# Nanobody swaps against glia maturation factor

The target was a metazoan glia maturation factor.

Target sequence: MSQSPEVCDVDEALVAKLKAFRFRKATNNAAIIMKIDMNKQLVVLDEELEDISLDDLRNELPEQQPRYPFGFPCYQHHHGDGRVSYPLIFIFSSPCDCKPVMQMMYAGSKLRLVKTLNLTKVFEVRDTEELTEEWLKDKLSLFT

Starting nanobody (numbered sequentially, as is the target): EVQLVESGGGLVQAGGSLRLSCVASGIPVSTHFIAWYRQPPGNERDWVATIEKDAADYADSVKGRFTVSRDNAKNTLYLQMNSLEPEDTATYYCWDGFTKIWGQGTLVTVSS

Structure prediction before any mutation:
């Protein structure tokens, strides 16, 4: 068993906000960016973004700090049986220029967050320039 | 039982140096996510430095002045504090991120 224990807990206010975000009725493209508050050892809200593209998200993400963006309900996924869904996606952004301790702290805290939200669309990037619509379509094609 | 015990605090003149120790029991410092925090008088606890395995990172306010290290044979984490400033006055705590255990703290007072 080589898996590290979970490090940071999730701020209760953030959990409430994420649940509200998942049940929102709006159909615009939106995202929540989460970060670790080092002083409190918690995963907390960083930013709420409305009416944004994936390109806009790339420009909002720091190149020297990890982050957890979550959202993007407007990117359609066409299933093989003809159904169309609008999945919410979670991204672990861990750019290679981040300090290793920060990358490890975010990696060690990700599992708690994924379990808390019961997420299944979880992706990772090591370079913010990888975050393209083509990349997302490819990742979503692996789900039916 | 997991315990972290800090020591090495004291009164020091501005510009001086101190080395703090955090002796761990019940966990190996070599494989745990260990951090130093500090609580200035009347303020909340602030992150200072973190070490995991061979990697370390520091708060901007202490970069270049503080160094975290460890001695695995003694199961001890160290914080070397150089070029101390009055703003470094605080109670310093050791924290293990895996077990969530805090030490009881050691007081550092930096006089001008």
């Amino acid at each position: 068993m080589s898996q590290s224990p979970e490090v940071c807990d999730v701020d209760e206010a953030l959990v409430a906000k994420l649940k509200a975000f998942r049940f929102r009725k709006a159909t615009n493209n939106a995202a929540i960016i989460m970060k670790i508050d080092m002083n409190k050892q918690l995963v907390v809200l960083d930013e709420e973004l409305e009416d944004i593209s994936l390109d806009d998200l790339r420009n909002e993400l720091p190149e020297q700090q990890p982050r957890y963006p979550f959202g993007f309900p407007c990117y359609q996924h066409h299933h093989g049986d003809g159904r169309v869904s609008y999945p919410l996606i979670f991204i672990f952004s861990s750019p290679c220029d981040c300090k290793p301790v920060m990358q490890m702290m975010y990696a060690g805290s990700k599992l708690r967050l994924v379990k808390t939200l019961n997420l299944t669309k979880v992706f990772e990037v090591r370079d913010t320039e990888e975050l393209t619509e083509e990349w997302l379509k490819d990742k979503l094609s692996l789900f039916t | 039982e997991v315990q972290l015990v800090e020591s090495g605090g004291g009164l020091v003149q501005a510009g001086g140096s101190l080395r703090l120790s955090c002796v761990a029991s019940g966990i190996p410092v070599s494989t745990h996510f260990i951090a130093w925090y500090r609580q200035p008088p009347g303020n909340e606890r602030d992150w200072v430095a973190t070490i995991e395995k061979d990697a370390a990172d520091y708060a901007d306010s202490v970069k270049g002045r503080f160094t975290v290290s460890r001695d695995n044979a003694k199961n001890t984490l160290y914080l070397q504090m150089n070029s101390l400033e009055p703003e470094d006055t605080a109670t310093y705590y050791c924290w293990d991120g895996f077990t969530k255990i805090w030490g009881q703290g050691t007081l550092v007072t930096v006089s001008s």

All structures and binding outcomes below were computed, not measured.

## 1. p.Ala56Ser

The binder with p.Ala56Ser in CDR2 was predicted to outbind the starting design, and it became the parent, the design on which further swaps were made. Ala56 had only grazed Val101 on a target helix, and serine did the same. The swap added a hydroxyl but no new interaction with the target, so the contacts did not explain the gain.

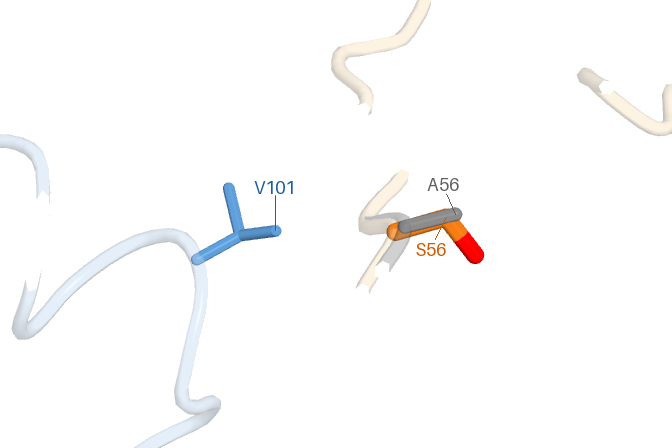
Close-up of p.Ala56Ser near target Val101, with the old side chain in gray, the new one in orange and target residues in blue. These views use one predicted model apiece and draw its polar contacts as dashes; the text goes by what most predictions agree on, which may be fewer bonds.

## 2. p.Ile34Met

For the p.Ile34Met mutant, expected binding was far stronger than the parent's, and the swap was kept. Neither residue at this CDR1 position made lasting contact with the target. However, the neighboring binder residue Phe33 now packed against target Val7. Replacing branched isoleucine with flexible methionine may have let CDR1 settle differently, though one added contact hardly accounted for so large an effect.

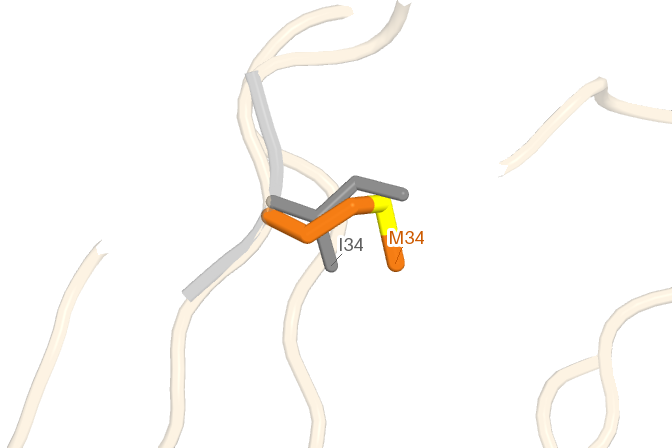
Close-up of p.Ile34Met, with no target residue near enough to be drawn.

## 3. p.Gly97Pro

The modelled consequence of p.Gly97Pro in CDR3 was a large loss of binding, so the parent stayed. Gly97 had brushed the target loop at Glu6 and Val7, while the proline mutant could not be placed reliably on the target. Proline restricts the backbone and removes its amide hydrogen, which may have been incompatible with the shape CDR3 needed here.

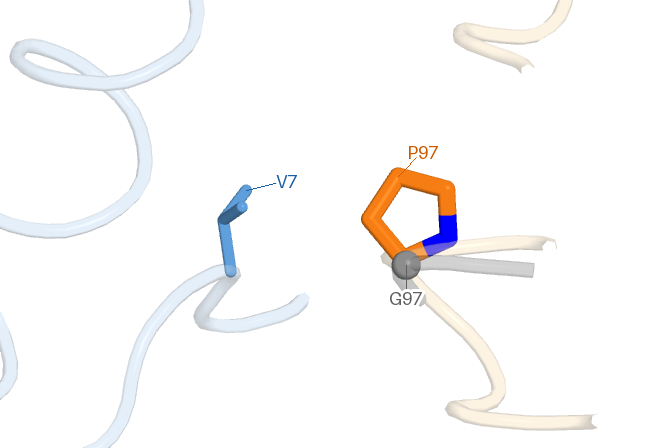
Close-up of p.Gly97Pro beside target Val7.

## 4. p.Thr50Arg, p.Ala55Ile and p.Phe98Tyr

The binder with p.Thr50Arg and p.Ala55Ile in CDR2 plus p.Phe98Tyr in CDR3 was predicted to fall far short of the parent and was dropped. In the parent, Thr50 had lightly touched target Met38 and Val101, Ala55 had rested on target Pro100 and Val101, and Phe98 had lain against target Pro5 and Val7.

The mutant had no dependable bound structure to compare. A long, charged arginine facing nonpolar side chains was a plausible culprit, but the bulkier isoleucine or the tyrosine hydroxyl could also have contributed.

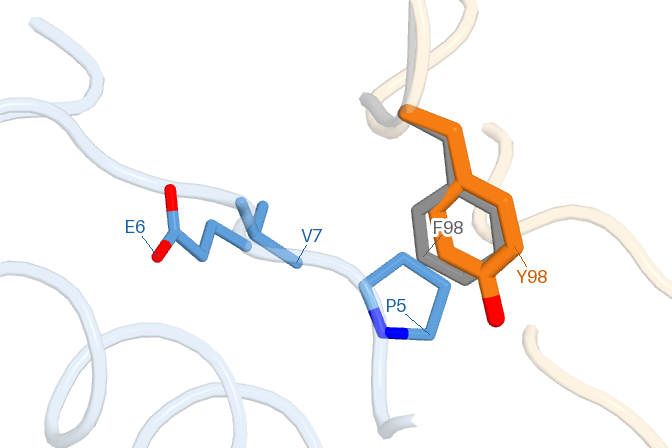
Close-up of p.Phe98Tyr with target Pro5, Glu6 and Val7, the mutant overlaid on the parent's pose.

## 5. p.Glu52Tyr and p.Ala55Ser

With p.Glu52Tyr and p.Ala55Ser together in CDR2, expected binding was stronger than the parent's, and both were carried forward. Glu52 had packed against target Met104, and tyrosine reached Val101 as well. Ser55 kept alanine's contacts with target Pro100 and Val101 and added a hydrogen bond to the Val101 backbone. Binder Phe33 lost its contact with target Val7.

An aromatic ring plausibly suited this greasy helix surface better than a carboxylate did, but this mutant could not separate that effect from the new hydrogen bond.

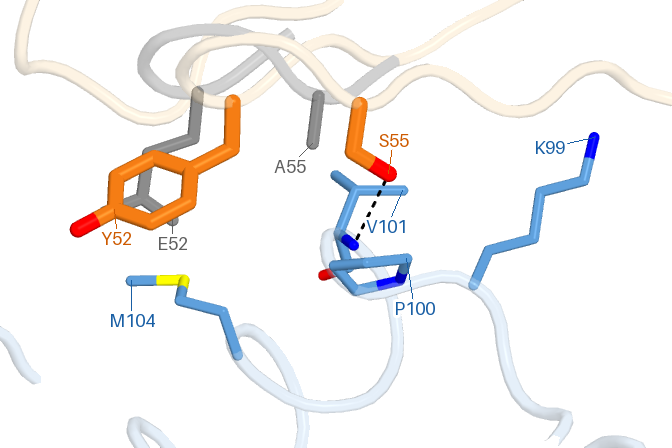
Close-up of p.Glu52Tyr and p.Ala55Ser with target Lys99, Pro100, Val101 and Met104.

## 6. p.Lys100Glu

For p.Lys100Glu in CDR3, the computed result was a steep drop in binding, and the lysine was retained. Binder Lys100 had hydrogen-bonded to the backbone of target Glu6 and Val7 and packed against Val7. With glutamate, no convincing complex emerged.

A lysine side chain can donate hydrogen bonds to backbone carbonyls, whereas a carboxylate cannot. The swap also put negative charge near a target loop carrying Glu6 and Asp9, so repulsion may have added to the damage.

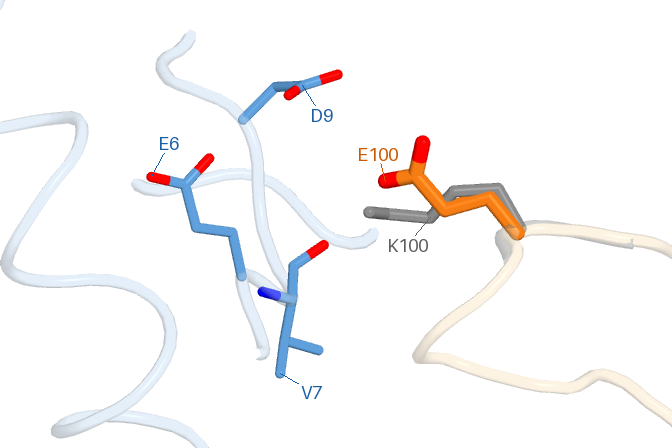
Close-up of p.Lys100Glu with target Glu6, Val7 and Asp9, the mutant overlaid on the parent's pose.

## 7. p.Thr31Glu, p.Thr50Leu and p.Gly97Phe

The binder with p.Thr31Glu, p.Thr50Leu and p.Gly97Phe was predicted to outbind the parent and took its place. Position 31 in CDR1 made no consistent target contact before or after. In CDR2, Thr50 had only skimmed target Met38, Val101 and Met102, whereas leucine packed against all three and Met105.

In CDR3, Phe97 went from glycine's faint contacts to packing against target Val7, Cys8, Met38, Gln41 and Met105, bridging loop, strand and helix. Binder Phe33 regained target Val7, while Tyr52 stopped packing on target Val101 and Lys100 on target Val7. Filling a largely nonpolar space seemed the likeliest explanation, though no single swap could be credited.

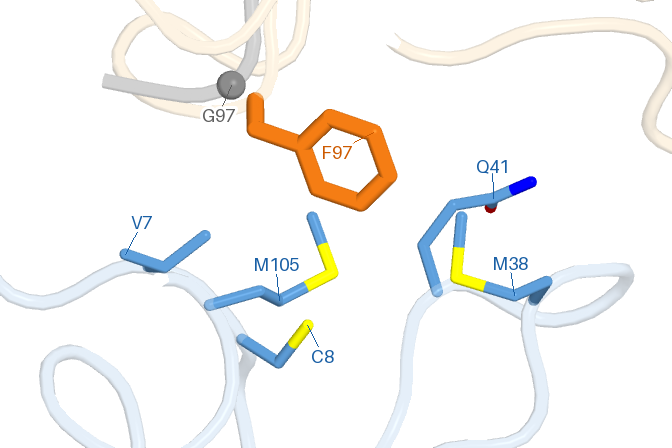
Close-up of p.Gly97Phe among target Val7, Cys8, Met38, Gln41 and Met105.

## 8. p.Ser55Ala

For the p.Ser55Ala reversion, expected binding was on par with the parent's, so serine stayed. Alanine still touched target Val101 but lost the backbone hydrogen bond and the Pro100 contact. Binder Phe33 also came off Val101.

The hydrogen bond thus appeared to be worth little. That hinted that Tyr52 had mattered more in mutant 5, although the surrounding residues had since changed.

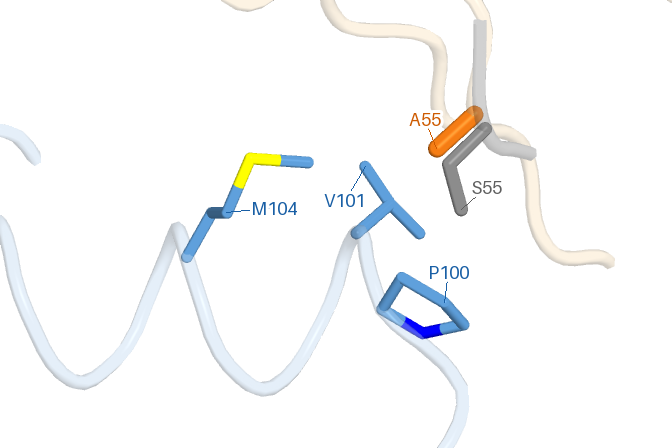
Close-up of p.Ser55Ala with target Pro100, Val101 and Met104.

## 9. p.Ser55Asp

Modelling p.Ser55Asp showed no real difference in binding, and the parent was unchanged. Aspartate gave up the hydrogen bond, kept the contacts with target Pro100 and Val101, and extended to Met104. Tolerance of a charge beside these nonpolar residues suggested that position 55 lay at the rim of the interface, within reach of water.

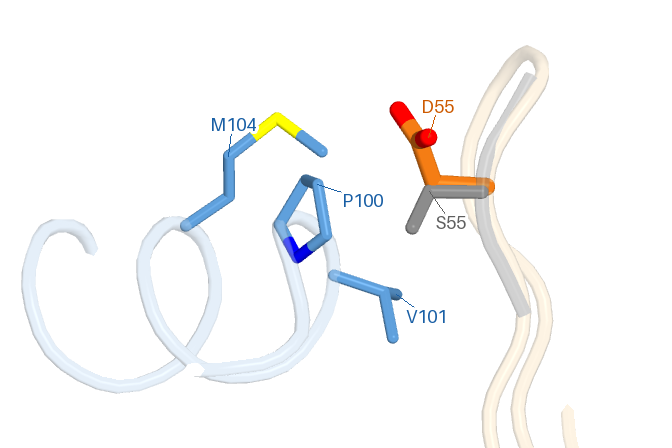
Close-up of p.Ser55Asp with target Pro100, Val101 and Met104.

## 10. p.Leu50Phe and p.Tyr52Ser

The binder with p.Leu50Phe and p.Tyr52Ser was predicted to underperform the parent by a wide margin and was discarded. Phe50 kept only target Val101, losing leucine's contacts with Met38, Met102 and Met105. Ser52 no longer reached target Met104.

The whole nanobody shifted. Its Phe33 left target Val7 and Met105, and its Tyr37 stopped packing against target Met38. New contacts, from binder Asp57 to target Val101, Trp95 to Val7 and Phe97 to Pro5, evidently did not compensate. A rigid ring may have been too bulky at 50, serine too small at 52, or both.

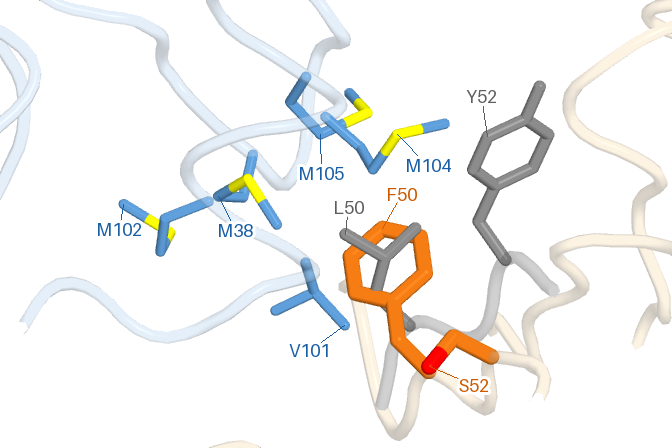
Close-up of p.Leu50Phe and p.Tyr52Ser with target Met38, Val101, Met102, Met104 and Met105.

## 11. p.Ser56Phe

For the p.Ser56Phe mutant, expected binding was about equal to the parent's, and the swap was not adopted. Despite its size, phenylalanine made only the same glancing contacts as serine, with target Lys99 and Val101. Binder Ser55 lost its hydrogen bond to Val101. The side chain at 56 probably pointed mostly away from the target, which left the earlier gain over alanine unexplained.

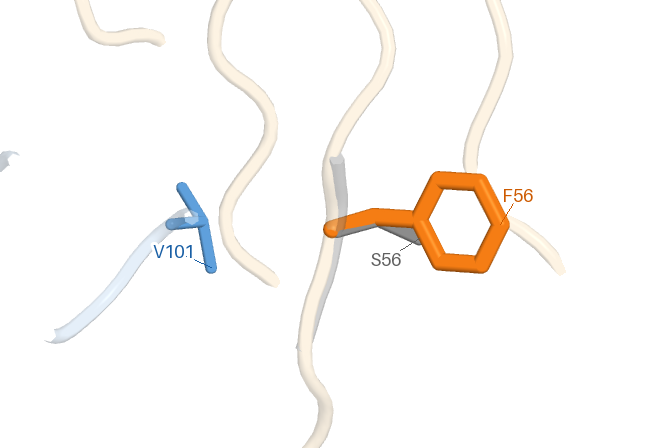
Close-up of p.Ser56Phe near target Val101.

## 12. p.Ser55Pro and p.Phe97Trp

Combining p.Ser55Pro and p.Phe97Trp had little net effect on computed binding, so neither was kept. Pro55 rested on target Pro100 and Val101 without serine's hydrogen bond, and binder Phe33 lost Val101. Trp97 contacted the same target residues as phenylalanine had. Both swaps looked tolerated, although opposing effects could have cancelled.

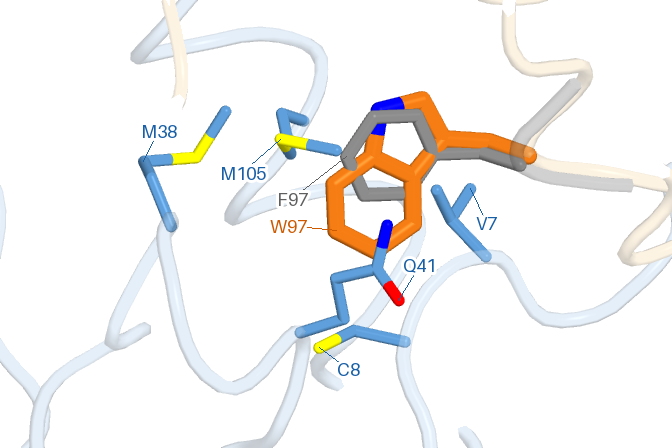
Close-up of p.Phe97Trp among target Val7, Cys8, Met38, Gln41 and Met105.

## 13. p.Ser55Val

The binder with p.Ser55Val was predicted to match the parent, which stayed in place. Valine traded the hydrogen bond for a contact with target Met104 while still touching Pro100 and Val101, and binder Phe33 again lost Val101. Since a branched hydrophobic residue was acceptable here, isoleucine looked a less likely cause of the loss in mutant 4.

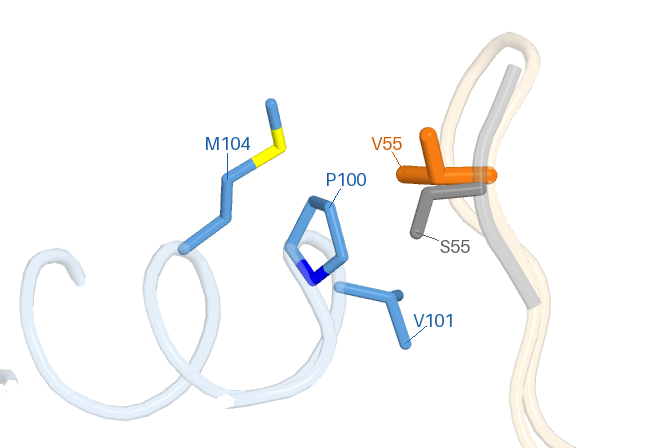
Close-up of p.Ser55Val with target Pro100, Val101 and Met104.

## 14. p.Leu50Val

For the p.Leu50Val mutant, expected binding was level with the parent's, and leucine was retained. The shorter valine held on to target Met38 and Val101 but no longer reached Met102 or Met105. Leucine's extra reach therefore seemed dispensable, at least with binder Phe97 also covering Met105.

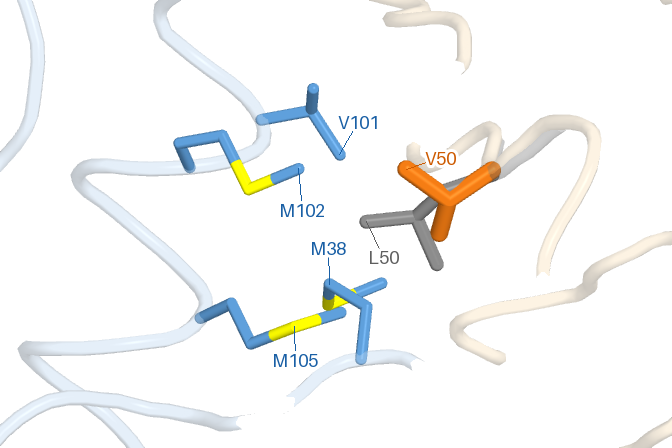
Close-up of p.Leu50Val with target Met38, Val101, Met102 and Met105.

## 15. p.Phe97Trp

On its own, p.Phe97Trp made no appreciable difference to modelled binding, so phenylalanine stayed. Both rings packed against target Val7, Cys8, Met38, Gln41 and Met105. The site apparently had room for the larger indole but offered it no new partner.

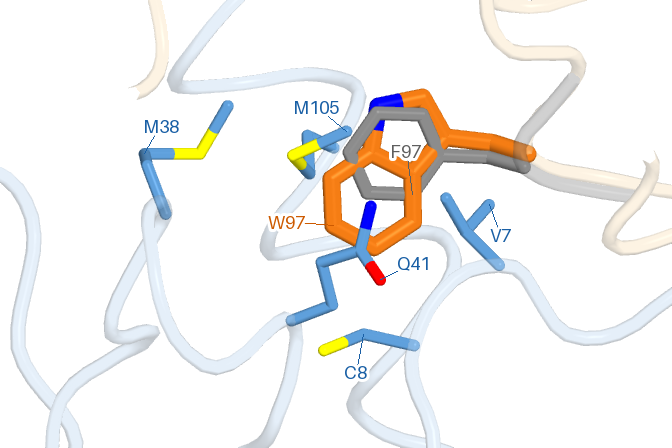
Close-up of the single p.Phe97Trp swap with target Val7, Cys8, Met38, Gln41 and Met105.

## What the predictions favored

The best design was mutant 7, carrying p.Thr31Glu, p.Ile34Met, p.Thr50Leu, p.Glu52Tyr, p.Ala55Ser, p.Ala56Ser and p.Gly97Phe. It was predicted to bind far better than the starting nanobody, with a confidently modelled interface.

Final sequence: EVQLVESGGGLVQAGGSLRLSCVASGIPVSEHFMAWYRQPPGNERDWVALIYKDSSDYADSVKGRFTVSRDNAKNTLYLQMNSLEPEDTATYYCWDFFTKIWGQGTLVTVSS

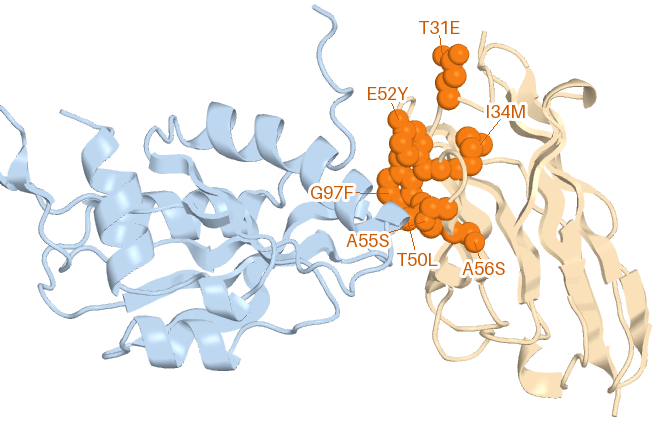
The final complex, with the target in pale blue, the binder in pale orange and side chains that differ from the start as orange spheres.

The predictions favored nonpolar coverage of target Val7, Met38 and the helix face formed by Val101, Met102, Met104 and Met105. On the binder, that meant an aromatic at 97 (Phe or Trp), an aliphatic at 50 (Leu or Val) and probably Tyr52, supported by Phe33 and Phe98. Met34 was strongly favored over isoleucine despite lying off the contact surface.

Polar anchors accompanied this packing. Binder Lys100 hydrogen-bonded to the target's Val7 backbone, framework Tyr37 to the Met38 backbone and Gln41, and framework Trp47 to Asn39. Binder Trp95 lay against target Gln41, and Asp57 against Lys99 and Met102. Of these, only Lys100 was ever swapped.

Binder position 55 accepted Ser, Ala, Asp or Val about equally, and 56 accepted Ser or Phe, so neither offered much further gain. The predictions argued clearly against proline at 97 and glutamate at 100. They also disfavored Phe50 with Ser52, and Arg50 with Ile55 and Tyr98, though only as combinations.